The target is a bacterial toxin with this sequence: MDIHHTARRHGIDDETILHAINHALTVIDLEPDADPPKVLAIGPDHAGNLLEIVWLELAEGAELVIHAMPLRQVFYDLLGPPREDTL

The starting binder is a nanobody, numbered sequentially along its chain: EVQLVESGGGLVKPGGSLRLSCAASGFTSSKRPMAWFRQAPGKEREFVSKIDVNGNTYYADSVKGRFTISRDNAKNSLYLQMNSLRAEDTAVYYCARLAIRLGELEHIWGQGTLVTVSS

Predicted complex (target, then binder):
Amino acid sequence: MDIHHTARRHGIDDETILHAINHALTVIDLEPDADPPKVLAIGPDHAGNLLEIVWLELAEGAELVIHAMPLRQVFYDLLGPPREDTL
Amino acid sequence: EVQLVESGGGLVKPGGSLRLSCAASGFTSSKRPMAWFRQAPGKEREFVSKIDVNGNTYYADSVKGRFTISRDNAKNSLYLQMNSLRAEDTAVYYCARLAIRLGELEHIWGQGTLVTVSS
């Protein structure tokens, strides 16, 4: 998984981005008709603060992270707290 | 294009078994939480089982101990092994994933596969 410089704009370093992806609480398709497909992951940093991370699914299974920042309120309102079931 | 295609449904007697399959295409299903839902005639669609991105499995109370969710990463497929089937398990079973489209959370469903449990 590669990290584009745009993913660093909010001061989240690469190690923290990868940690949050590896410990993601959920992964959701953003704009499922988009080309390339966009994927949202919500996962914790090392202190447990939730991050929103977006990557592109490129050809041959390549993945490029384009966005990482503290989880915004719009996603809390939309998704609610992470849960054990799908709804 | 992204597709979910369920199969393996049919007619089975109470106490019988079926294995449902969900073939995913256009995305890597092993990198997503995936779920099975079902809808009996005249009822709302209900949660059956989920497997998360870490491989942890979850079940509705009504199916615990009888149903097993799994996936095969090589085949990009999701499965539901259903044992000790009961009449109340009769439903259309749907494979599902989560998406956000136009700012709204939604499930993306396959067409479903019918399971009928009857004497």

Nothing here has been measured: the structures and the effects on binding are all computed predictions.

Binder Tyr58, in CDR2, rests against target Glu84. What happens when the change Tyr58 to Phe removes its hydroxyl group?

Result: Predicted affinity stays about the same. Phe58 has no lasting contact with the target, which suggests that the Glu84 contact is worth little. The starting binder remains the parent sequence, the best design so far, from which the next variant is made.

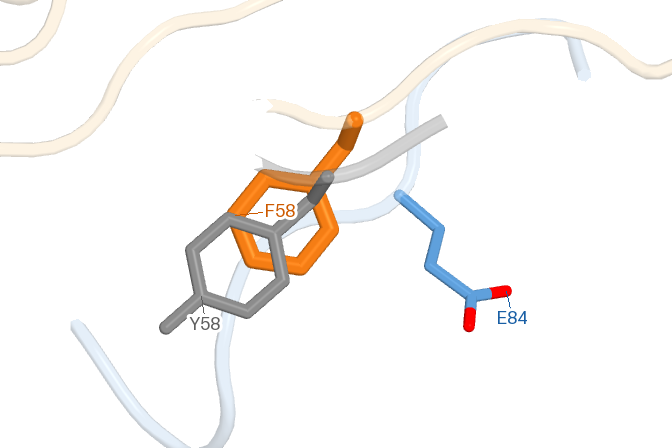
Tyr58 to Phe is shown beside target Glu84, with the old side chain in gray, the new one in orange and target residues in blue. These views use one predicted model apiece and draw its polar contacts as dashes; only those that persist from model to model count as bonds in the text.

Binder Gly103, in CDR3, just grazes target Leu78. How does Gly103 to Tyr affect the interaction?

Result: The modelled interaction gets much weaker, and the variant cannot be placed reliably on the target. The loop may need glycine's flexibility here, or may lack room for a ring.

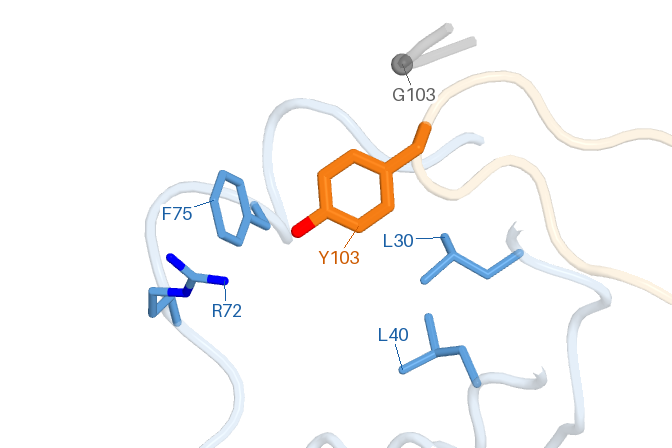
Gly103 to Tyr is shown with target Leu30, Leu40, Arg72 and Phe75.

In the same loop, binder Ala99 lies against target Asp29 and Pro32. What does Ala99 to Trp do?

Result: The change is predicted to be harmful, and no dependable binding arrangement emerges. A methyl group probably fits this spot more easily than a bulky indole.

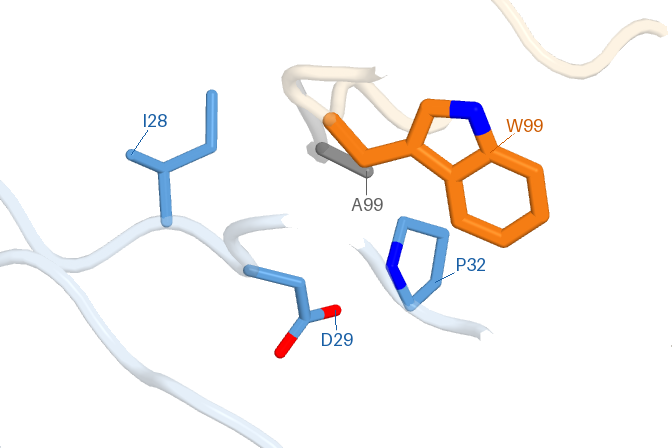
Ala99 to Trp is shown with target Ile28, Asp29 and Pro32.

Binder His107, late in CDR3, contacts target Leu87. How does a variant with His107 to Ser fare?

Result: It is a far poorer predicted binder, with an uncertain position on the target. Serine may be too short to reach the target or support the loop, though one contact hardly explains so large an effect.

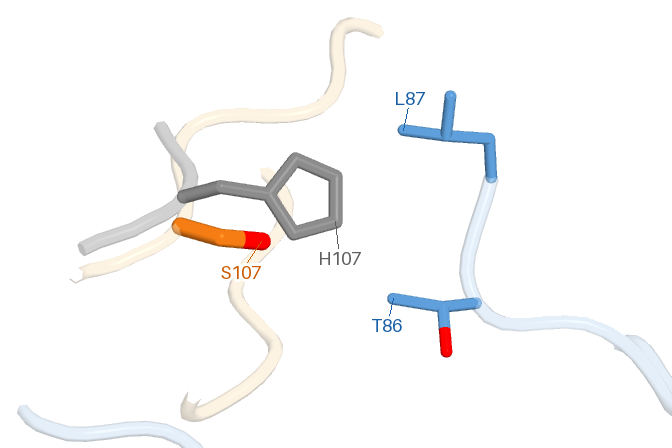
His107 to Ser is overlaid on the parent's pose, near target Thr86 and Leu87.

Binder Ile100, in CDR3, nestles among target Ile28, Leu30, Phe75 and Leu78, while its backbone hydrogen bonds to the backbone of target Asp29 and Glu31. What follows from Ile100 to His?

Result: Predicted affinity decreases sharply, and the model finds no convincing complex. The surrounding target side chains are hydrophobic, so a polar imidazole is probably a poor match.

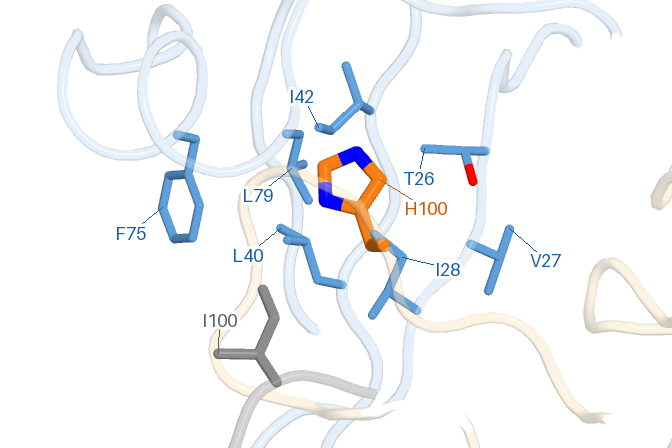
Ile100 to His is overlaid on the parent's pose, among target residues including Ile28, Leu40, Phe75 and Leu79.

Binder Arg32, in CDR1, lies against target Asp29 and Val39 and forms salt bridges with Asp29 and Glu57. What is the effect of Arg32 to Tyr?

Result: The change is predicted to weaken binding greatly, leaving the binder's placement unresolved. The likely reason is that neutral tyrosine cannot replace a positive charge shared between two acidic side chains.

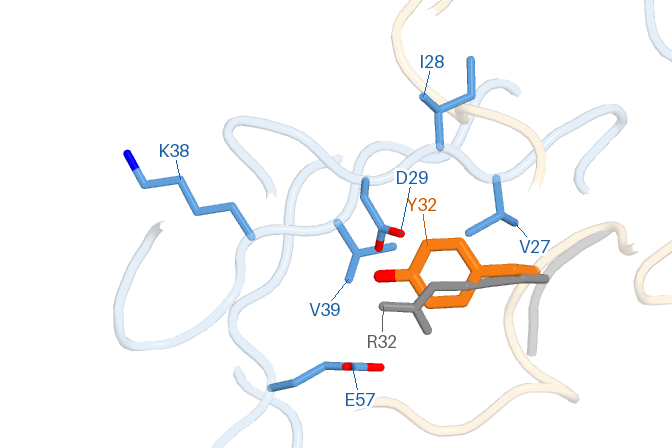
Arg32 to Tyr is overlaid on the parent's pose, with target residues including Asp29, Val39 and Glu57.

Binder Val53, in CDR2, touches target Val27. Binder Leu98, in CDR3, touches target Ile28 and shares a backbone hydrogen bond with target Asp29. What happens with Val53 to Ile and Leu98 to Phe together?

Result: This variant is a better predicted binder and becomes the parent sequence. Ile53 reaches target Ala24 as well as Val27, and Phe98 spans target Ile28 and Leu87, although the backbone bond is lost. Elsewhere, binder Phe47 meets target Glu84 and binder Lys50 bonds to the backbone of target Thr86, while binder Leu105 and His107 lose their contacts with target Leu79 and Leu87, respectively. The larger side chains may cover more hydrophobic surface, but this variant alone cannot divide the credit.

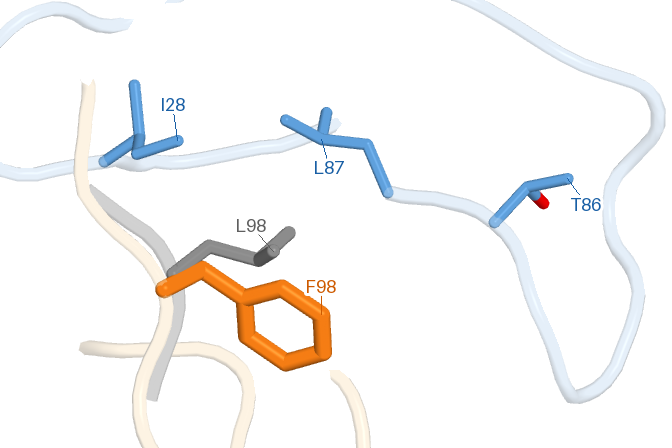
Leu98 to Phe is shown with target Ile28, Thr86 and Leu87.

In this parent sequence, binder Pro33 in CDR1 brushes target Thr26 and Val27, and binder Ile100 keeps its hydrophobic neighbours and backbone bonds. How do Pro33 to Thr and Ile100 to Arg fare as a pair?

Result: The pair is predicted to be very harmful and yields no trustworthy complex. A charge among hydrophobic residues is plausibly costly, but losing the proline could matter too.

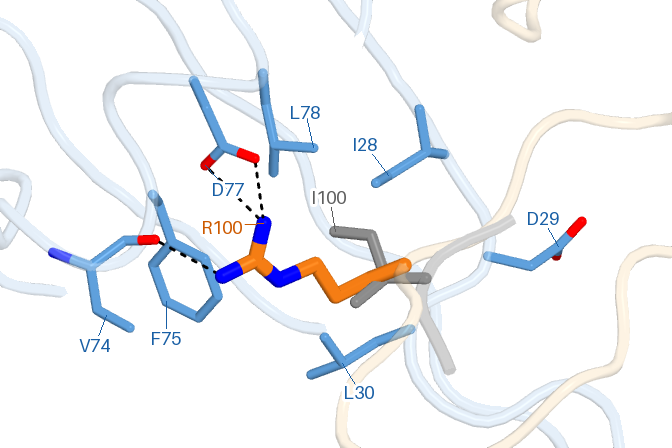
Ile100 to Arg is shown with target residues including Ile28, Leu30, Phe75 and Leu78.

Binder Phe98 sits against target Ile28 and Leu87, while binder Leu105, also in CDR3, lightly touches both of these and target Leu78. What comes of combining Phe98 to Met with Leu105 to Asn?

Result: Predicted affinity decreases steeply, and the new contacts cannot be read with confidence. Giving up a ring and adding a polar amide may erode the loop's hydrophobic face, though neither change is isolated.

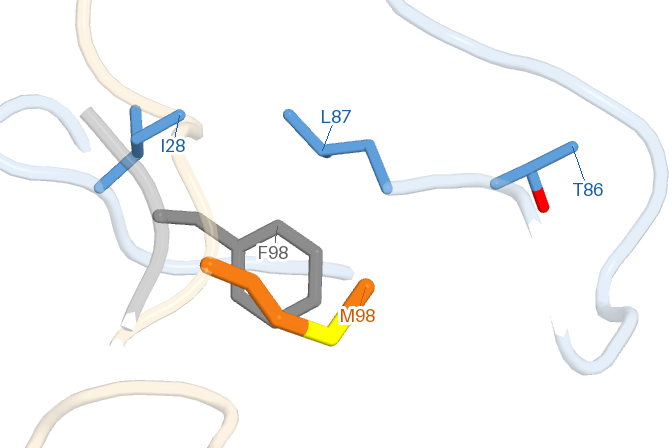
Phe98 to Met is overlaid on the parent's pose, with target Ile28, Thr86 and Leu87.

What if Phe98 to Leu is made alone, replacing the binder's ring against target Ile28 and Leu87 while binder Ile53 stays?

Result: The modelled interaction gets weaker. Leu98 touches both target residues and regains the backbone bond to target Asp29. Binder Lys50 and Leu105 pick up target Leu87 and Leu79, respectively, while binder Ile108 loses target Pro32. The comparison indicates that Phe98 itself contributes, perhaps because its broad ring fits better, although the contacts alone do not explain the difference.

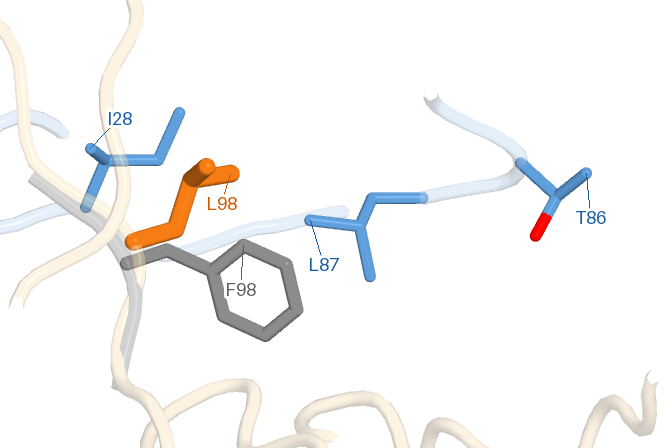
Phe98 to Leu is shown with target Ile28, Thr86 and Leu87.

Binder Ile100 still contacts target Ile28, Leu30, Phe75 and Leu78. What does Ile100 to Val, which keeps the branched hydrocarbon character with one carbon fewer, do?

Result: It is predicted to weaken binding, and the variant has no well-defined placement. Hydrophobicity alone seems insufficient here, as the side chain probably must also fill the space.

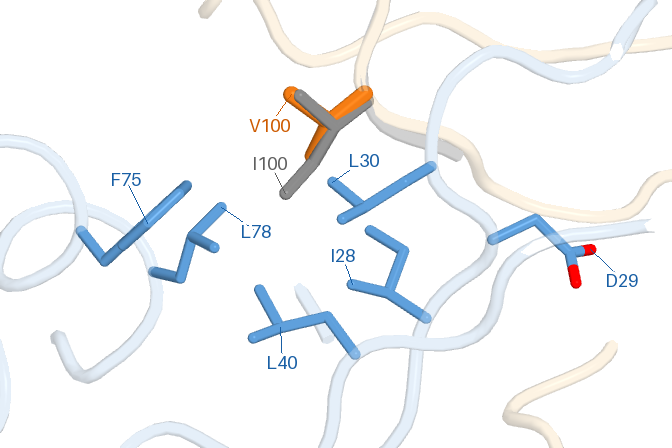
Ile100 to Val is shown with target residues including Ile28, Leu30, Phe75 and Leu78.

Binder Pro33 makes glancing contact with target Thr26 and Val27. How does Pro33 to Ala turn out?

Result: The variant is a much poorer predicted binder, and its bound position is unclear. Such light contacts do not account for the loss. Proline's rigid ring may hold CDR1 in shape, helping to aim the binder's neighbouring Arg32.

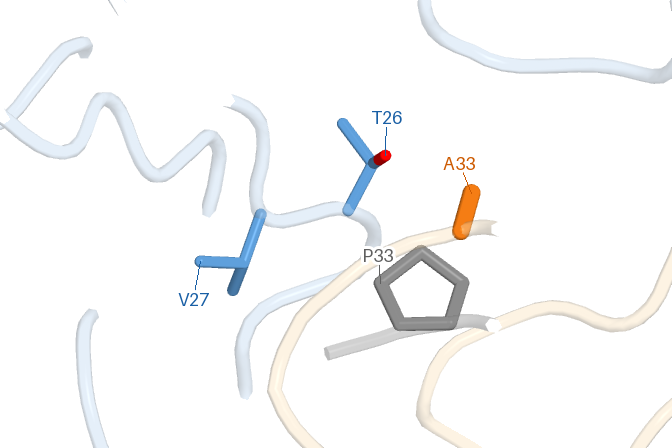
Pro33 to Ala is shown with target Thr26 and Val27.

In the current parent sequence, binder Tyr58 skims target Pro82. What happens with Tyr58 to Ile?

Result: The change is predicted to be harmless but brings no clear gain, so Tyr58 stays. Ile58 leans on target Arg83 instead. Since phenylalanine is also tolerated, this position seems to contribute little that is specific.

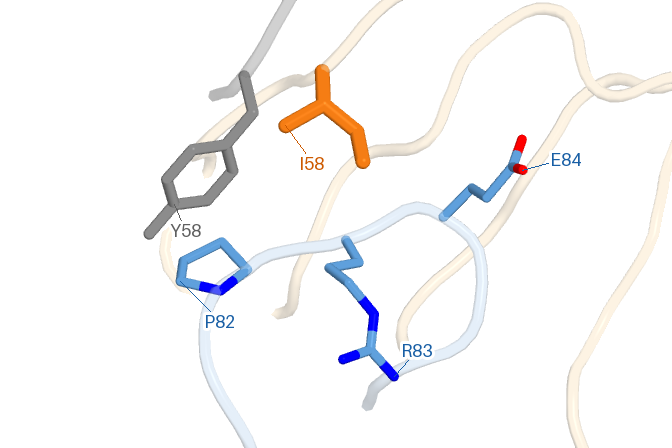
Tyr58 to Ile is shown with target Pro82, Arg83 and Glu84.

Back in CDR3, binder Phe98 covers target Ile28 and Leu87, and binder Leu105 grazes those two and target Leu78. What is the effect of Phe98 to Ile with Leu105 to Gln?

Result: The modelled interaction gets far weaker, with no reliable structure to inspect. As with the methionine and asparagine pair, the cause could be the missing ring, the polar replacement for leucine, or both.

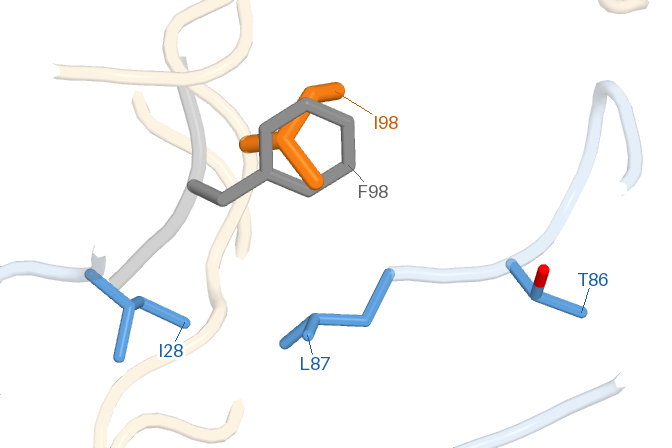
Phe98 to Ile is overlaid on the parent's pose, with target Ile28, Thr86 and Leu87.

Binder Ser30, in CDR1, has no consistent contact with the target. What does Ser30 to Arg do?

Result: Predicted affinity increases, and this variant becomes the parent sequence. Arg30 lies against target Trp55 and forms a salt bridge with target Glu63, so its length and charge probably suit this aromatic and acidic patch. The binder also shifts: its Ser29 hydrogen bonds to target Glu63, its Phe47 moves from target Glu84 to Pro82, and its Lys50 trades bonds to the target backbone at Arg83 and Thr86 for one at Gly80.

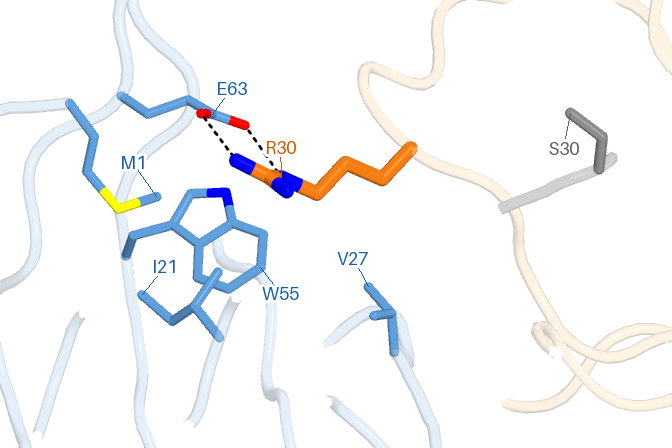
Ser30 to Arg is shown with the old binder overlaid on the new pose, near target Met1, Ile21, Val27, Trp55 and Glu63.

Binder His107, in CDR3, now has no stable partner on the target. How does His107 to Lys fare?

Result: The change is predicted to be helpful and is kept. Lys107 only brushes target Glu84. Binder Lys50 leaves target Gly80 and bonds to the backbone of target Arg83 and Thr86 and to the Thr86 side chain, while binder Phe47 and Tyr58 lose target Pro82 and Pro81, respectively. A long, positive side chain may suit the target's acidic tail in a way serine cannot, but so faint a contact leaves the reason uncertain.

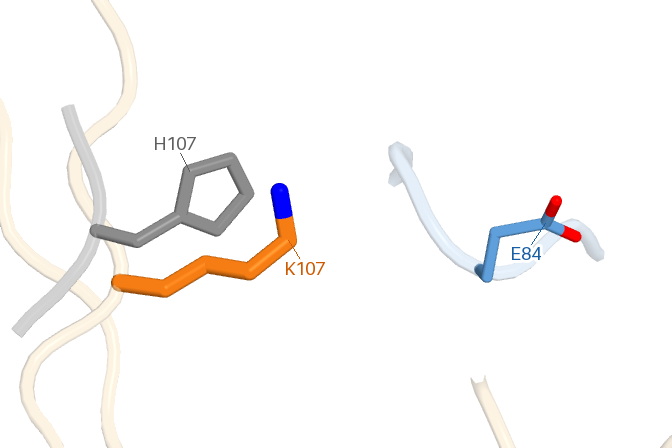
His107 to Lys is shown with target Glu84.

The best design overall carries Ser30 to Arg, Val53 to Ile, Leu98 to Phe and His107 to Lys. It is a far better predicted binder than the starting nanobody, and its interface is modelled with moderate confidence.

Its sequence is: EVQLVESGGGLVKPGGSLRLSCAASGFTSRKRPMAWFRQAPGKEREFVSKIDINGNTYYADSVKGRFTISRDNAKNSLYLQMNSLRAEDTAVYYCARFAIRLGELEKIWGQGTLVTVSS

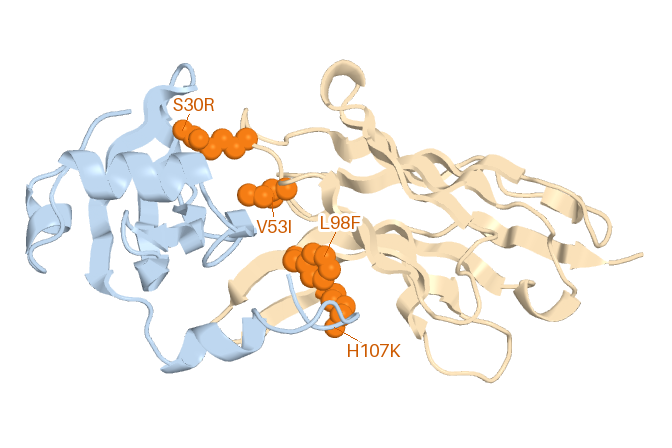
The whole final complex is shown with the target in pale blue, the binder in pale orange and the side chains that differ from the start as orange spheres.

For this target, the predictions favor a closely fitted hydrophobic CDR3. Binder position 100 prefers isoleucine among target Ile28, Leu30, Phe75 and Leu78, with its backbone paired to target Asp29 and Glu31. Binder position 98 prefers phenylalanine across target Ile28 and Leu87. Binder Ile53 and Leu105 add nonpolar contact, though neither position is changed on its own.

Around this core, the predictions favor long, positive side chains facing the target's acids: binder Arg32 with target Asp29 and Glu57, binder Arg30 with target Glu63 and nearby Trp55, and binder Lys107 near target Glu84. Binder Arg97 and Arg101 form further salt bridges and binder Lys50 hydrogen bonds to the target's tail, but their importance is untested. Binder position 58 tolerates tyrosine, phenylalanine or isoleucine.

On the binder, the predictions argue against bulky rings in place of Ala99 or Gly103, a polar or shorter residue at 100, serine at 107, removing the charge at 32, and replacing Pro33, which appears to matter despite making little contact.